A binder for this site on the STAS/SEC14 domain-containing protein from Acidobacteriota faces a problem of mixed chemistry. Nonpolar side chains, mostly from helices, lie beside exposed backbone groups and charged residues, and any polar group that loses its water on binding needs a new partner.

Target sequence: MPFEFSESGEFYHIRLFGQLTNADLLRLMATVREAEEIAVKSLDRILDTGDVEKFDIDFSHVVAFTGQRRIMPLKNPIKTAIVVHREVALGIARMFQSLNDHPLITIRVVNSLLEAGAWFAARDEKA

Starting minibinder, 67 residues: MDEKLMKELNTQFRLLLELANAISSSSDSSSSSSSSEEDLEKEFDKLFERFAKALARFRRARRRRRR

The two are predicted to dock like this:
Amino acid sequence: MPFEFSESGEFYHIRLFGQLTNADLLRLMATVREAEEIAVKSLDRILDTGDVEKFDIDFSHVVAFTGQRRIMPLKNPIKTAIVVHREVALGIARMFQSLNDHPLITIRVVNSLLEAGAWFAARDEKA
Amino acid sequence: MDEKLMKELNTQFRLLLELANAISSSSDSSSSSSSSEEDLEKEFDKLFERFAKALARFRRARRRRRR
């Protein structure tokens, strides 16, 4: 299974690994939607890309993913940290960040889980 | 819809991912391959710049439709 989804009580941790495909994007969106439907409050998210070995997705599915995200009702502003470890993944992550138009989601690209956690704990723009 | 621009973006994005995958595979296969990895990274950066320009056009076109 090319992703793991877990909740630590303070944030969702989404770990991508192996080969990331269009079907994986669809399943990930469904998983996040289900979590938001039952949530009392909307949590910050870590999107961990460090174990992805191969990207096999197309741009139209990325756009569809961002469109589904844009219409997702959220209960409060959230932060999404995209964790990248490789230079080529950085460009892809920044592209994904630039397509975000959800008014309640702020996306930042970071280099580690520790950096993501520090950003979530900061009281600068968090709801 | 901007079907031509979307097709262009899909094509360029696929090529970007092929380069990214090749860079990752080259790193795994080779213990010290800095020179061959540099060539692929240079190609990736060049293509990414083209893609970024097309992406900017896409984002502007999307804003116009949302009047």

Every structure and binding outcome described here is computed rather than measured.

The binder uses two helices. On the first, M6, L9, F13, L17 and A20 cover nonpolar target residues including F59, I57 and V88, while N10, N21 and S24 make hydrogen bonds. On the second, F51, L55 and F58 gather around the target's F59, M95 and L99, and R59 and R62 reach its S98 and D101. Each mutant is built on the running best, initially this design.

The combination of L9P, L17H, S24L and F51W appears highly detrimental to predicted binding. The mutant cannot be placed reliably, so its contacts are unknown. Proline probably disrupts the first helix, and histidine brings polarity where leucine met the target's F55, I57 and I92, but neither effect is isolated.

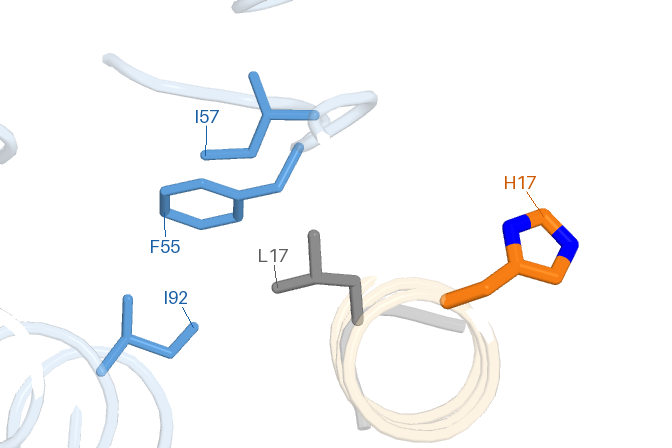
L17H laid onto the earlier pose, with the old side chain gray, the new one orange and target residues F55, I57 and I92 blue. Dashes in these pictures mark polar contacts in a single prediction; the text follows the consensus of the predictions, so the two can differ.

Pairing N10L with F44L seems to diminish computed affinity sharply. Again no dependable pose emerges. Leucine cannot reproduce the hydrogen bonds from binder N10 to the backbone of target F59 and S60, a plausible cause, although binder F44, which rested against target V88, changes too.

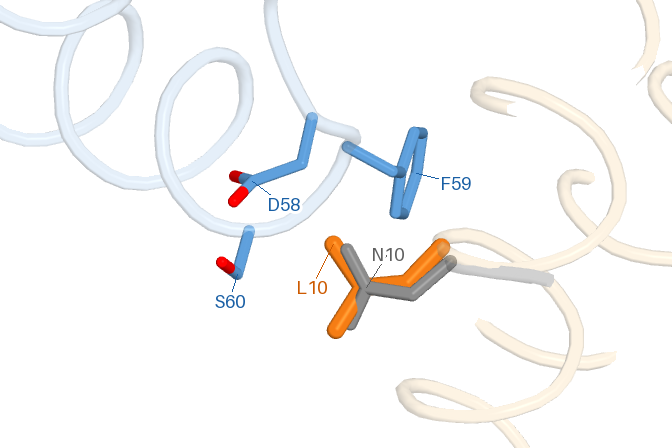
N10L laid onto the earlier pose, beside target D58, F59 and S60.

The bottom line on M6V with A20F is that predicted binding is about unchanged. Valine gives up methionine's hold on target F59, S60 and V63, while phenylalanine extends position 20 from target V88 to F55, A89 and I92. A loss and a gain may be cancelling, and neither mutation is kept.

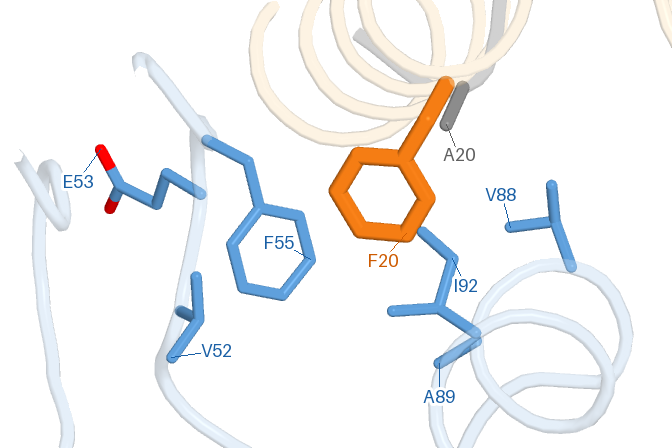
A20F among target F55, V88, A89 and I92.

By the model's reckoning, the mutant carrying M6H, L9M, F48N and R59Q is a weaker binder than the running best. Binder M9 still meets target F59, and Q59 keeps the hydrogen bond to the target's S98 backbone. However, positions 6 and 48 disengage, and binder S24 and R62 lose their links to target R86 and D101. The cost may be spread among these losses.

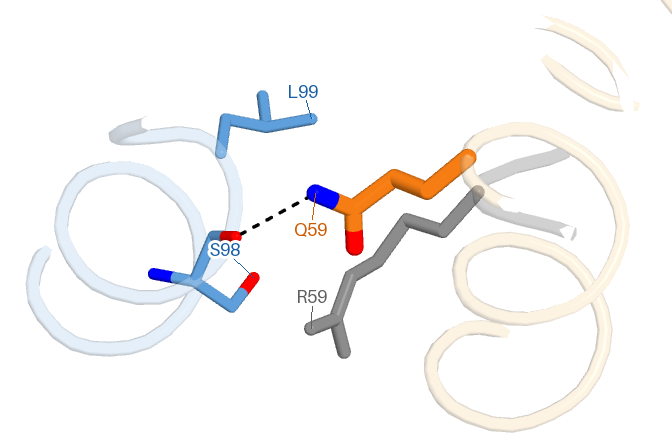
R59Q beside target S98 and L99.

If L17I, A20G, S24E and R59K are tested together, they are expected to come out behind the running best. Binder E24 forms a salt bridge with target R86, and K59 still bonds to target S98. Yet isoleucine no longer reaches target I57, and glycine only grazes target V88, suggesting that the polar gains do not repay the thinner nonpolar contact.

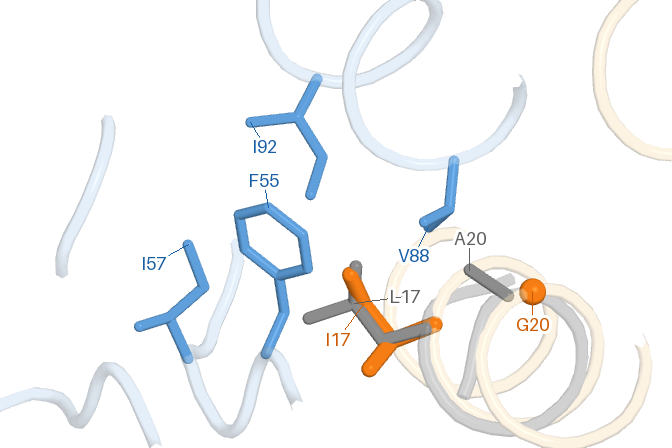
L17I and A20G facing target F55, I57, V88 and I92.

L9P with L55I appears severely detrimental to modelled binding. Both leucines touched target F59, with L55 also reaching the target's M95 and L99, and the mutant has no trustworthy pose. Proline is the likelier culprit, since it lacks the amide hydrogen that a helix uses for its internal bonds.

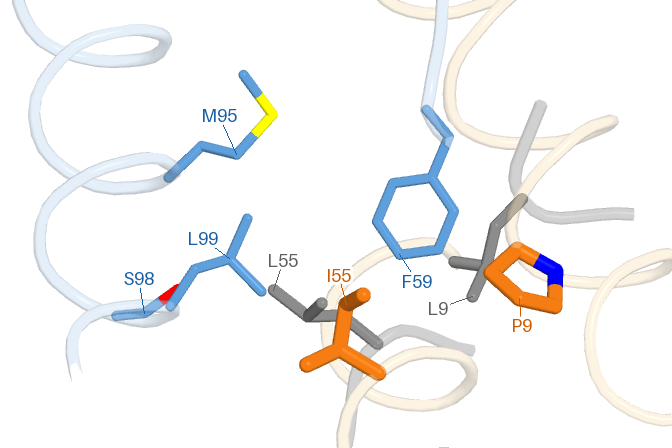
L55I and L9P with target F59, M95, S98 and L99.

F13L with F44L seems to leave predicted affinity intact. Binder L13 retains target D58, F59 and M95 but releases I57 and V62, L44 makes no lasting contact, and binder N21 loses its bond to the target's F55 backbone. Neither aromatic ring looks essential, but the starting design remains the running best.

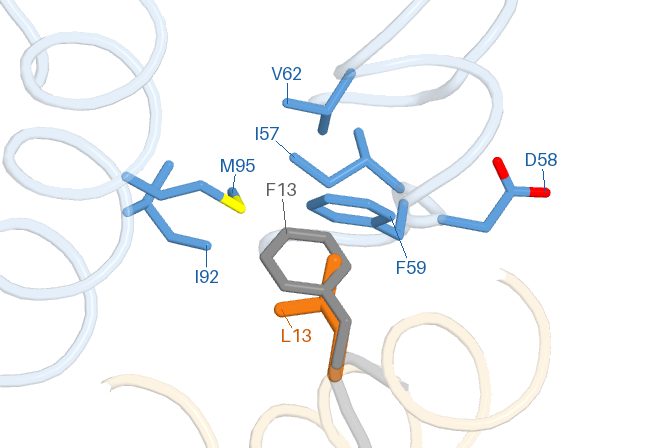
F13L among target I57, D58, F59, V62 and M95.

For S24M with D45R, the bottom line is improved predicted binding. Serine's hydrogen bond to target R86 gives way to a methionine lying against the target's F55, R86 and V88, and binder N10 gains a bond to target S60. Position 45 has no steady partner in either structure, so the added nonpolar coverage is the likelier explanation, though it is not tested alone. Both mutations are carried forward.

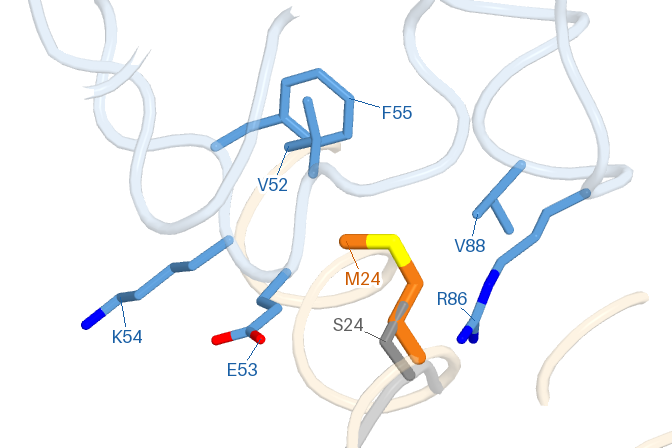
S24M near target E53, F55, R86 and V88.

As the model reckons it, the F13L and R67Q mutant is a stronger binder than the running best. Leucine again gives up target I57 and V62, while binder M6 and N10 settle against target S60 and F59, respectively. Terminal residue 67 makes no stable contact before or after. The smaller side chain may let the helix seat differently, but the contacts do not clearly explain the gain. Both mutations are kept.

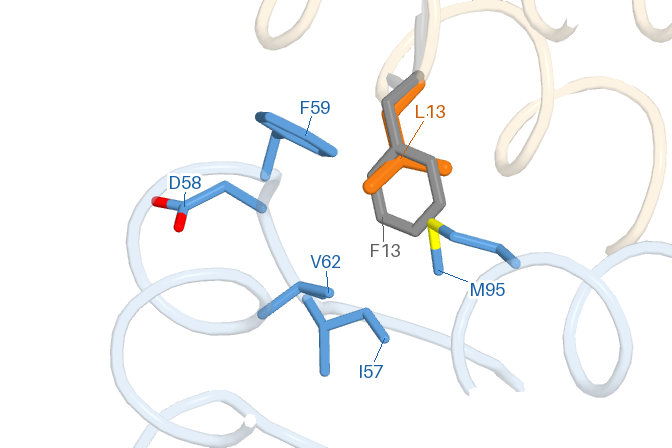
F13L facing target I57, D58, F59, V62 and M95.

If tested, the set L13M, L55I, F58N and R59F is predicted to fall far behind the running best. Methionine recovers target I57 and V62, but the second helix gives up much. Binder I55 loses target M95 and L99, N58 abandons the target's F59, V63 and L99, and the new phenylalanine lacks arginine's bond to target S98. These losses probably dominate.

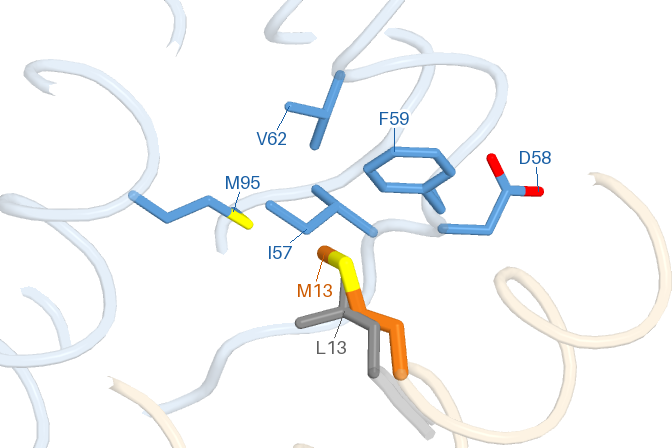
L13M among target I57, D58, F59, V62 and M95.

Together, L9F, L17S, L55T and R59W appear strongly detrimental to computed binding. Tryptophan spreads over target V63, T66, G67 and L99 and bonds to D101. Meanwhile, serine scarcely reaches target F55 and I57, threonine retains only target F59, and binder F58 loses target V63 and L99. A bulky addition seemingly cannot offset replacing central leucines with small polar residues.

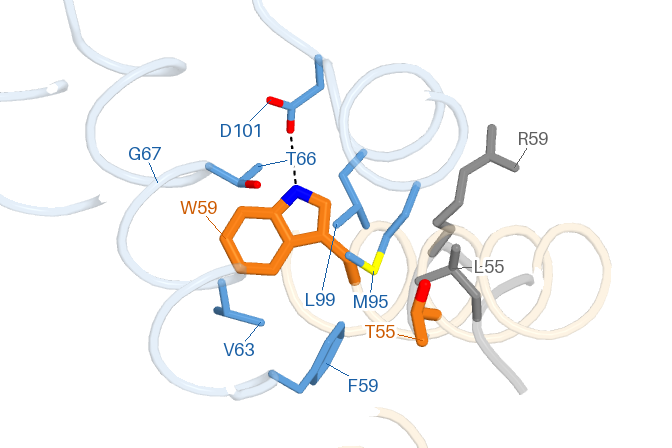
R59W and L55T with target F59, V63, T66, M95, L99 and D101.

L13M with L55Q seems to diminish predicted affinity. Methionine regains target I57, while glutamine stays against target F59 and L99 and bonds to S98 and the M95 backbone. Those hydrogen bonds may not repay the cost of stripping water from an amide in a nonpolar patch, although the methionine could also contribute.

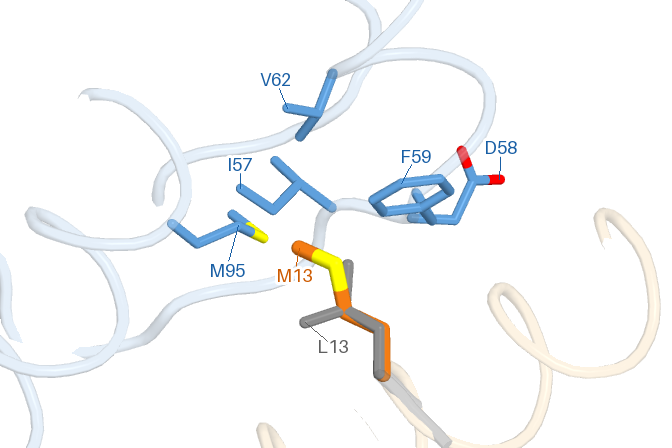
L13M beside target I57, D58, F59 and M95.

The verdict on A20T with L55R is much poorer predicted binding. Threonine keeps the contact with target V88, but arginine trades leucine's nonpolar contacts for a bond to the target's L99 backbone and a salt bridge with its D101. The whole pose shifts, plausibly because a charged group fits badly where leucine lay.

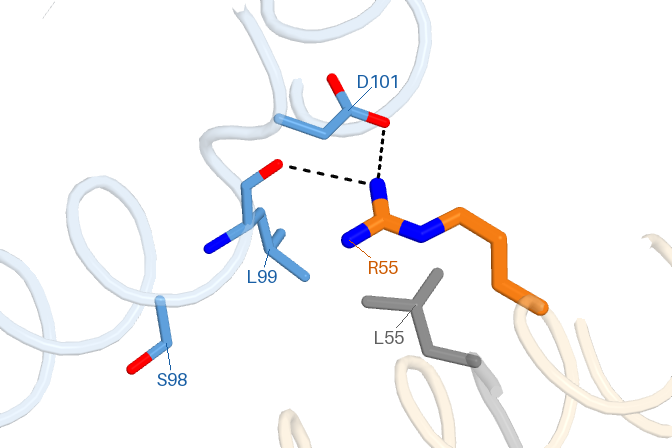
L55R near target S98, L99 and D101, with the old binder laid onto the new pose.

By the model's estimate, the S30G and R62Q mutant binds more weakly than the running best. Loop position 30 has no steady target contact in either form. Binder R62 made a salt bridge with target D101 and a bond to the L99 backbone, whereas glutamine merely brushes target V63. Losing this anchor is the likelier cause, though glycine may also loosen the loop.

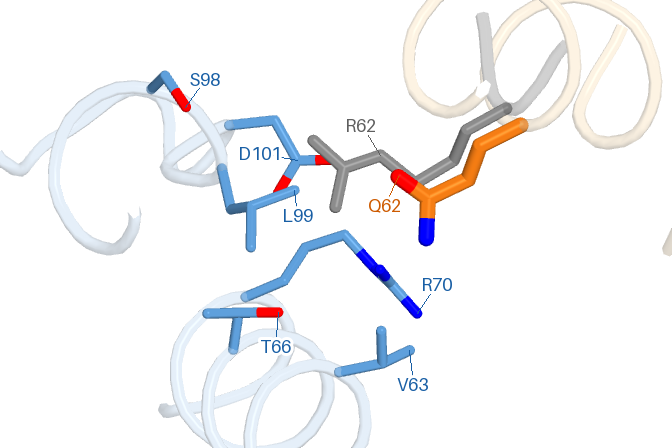
R62Q with target V63, L99 and D101.

If E41K, F44L, F48N and E49A are tested together, they are predicted to finish ahead of the running best. Lysine hardly contacts target E87, but it replaces a glutamate that lay close to that like charge, and binder R45 now rests along E87. Binder L44 still meets target V88, N48 only skims target G91, and position 49 remains unengaged. Relief of repulsion is a reasonable inference, although no single mutation is isolated. All four are carried forward.

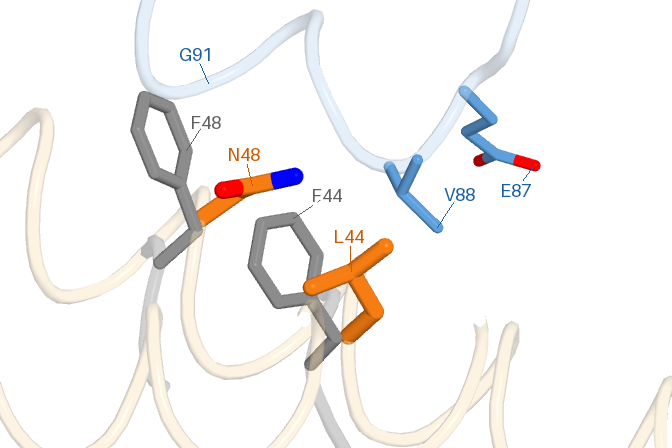
F44L and F48N opposite target E87, V88 and G91.

L17V with A54F appears highly detrimental to binding in the model. Valine keeps target F55 but falls short of I57 and I92, and binder N10 loses its bond to the target's F59 backbone. Position 54 has no steady target contact either way. The shorter side chain probably underfills its site, though the added phenylalanine could also disturb the binder's fold.

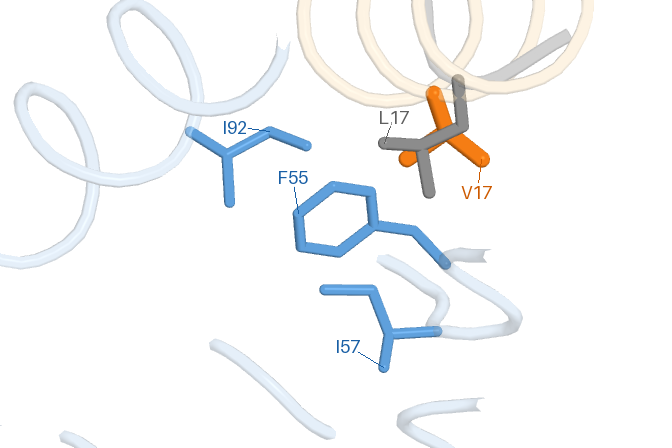
L17V facing target F55, I57 and I92.

The best design overall therefore carries F13L, S24M, E41K, F44L, D45R, F48N, E49A and R67Q. It is predicted to bind far better than the starting design, with a confidently modelled interface.

Final sequence: MDEKLMKELNTQLRLLLELANAIMSSSDSSSSSSSSEEDLKKELRKLNARFAKALARFRRARRRRRQ

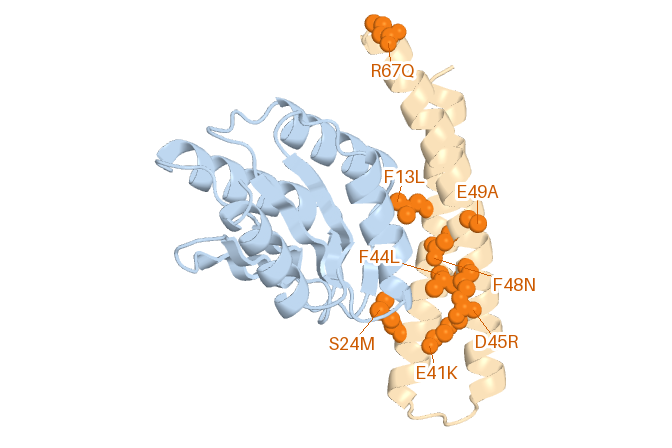
The final complex, with the target pale blue, the binder pale orange and side chains that differ from the start as orange spheres.

The predictions favor a broad nonpolar face with polar anchors along its edges. Binder M6, L9, L13, F51, L55 and F58 surround target F59, with leucine sufficient at position 13. Leucine at 17 spans the target's F55, I57 and I92, and a long nonpolar side chain at 24 extends coverage toward its R86 and V88. Every mutant that replaces binder L17 or L55 fares worse, though always in company with other mutations.

At the edges, the favored design keeps asparagines at 10 and 21 to bond with the target's backbone, and arginines at 59 and 62 for target S98 and D101. Near target E87, it offers arginine at 45 and no acid at 41. The predictions argue against proline within the first helix, against small, polar or β-branched replacements at 17 and 55, and against giving up the anchors at 10 and 62.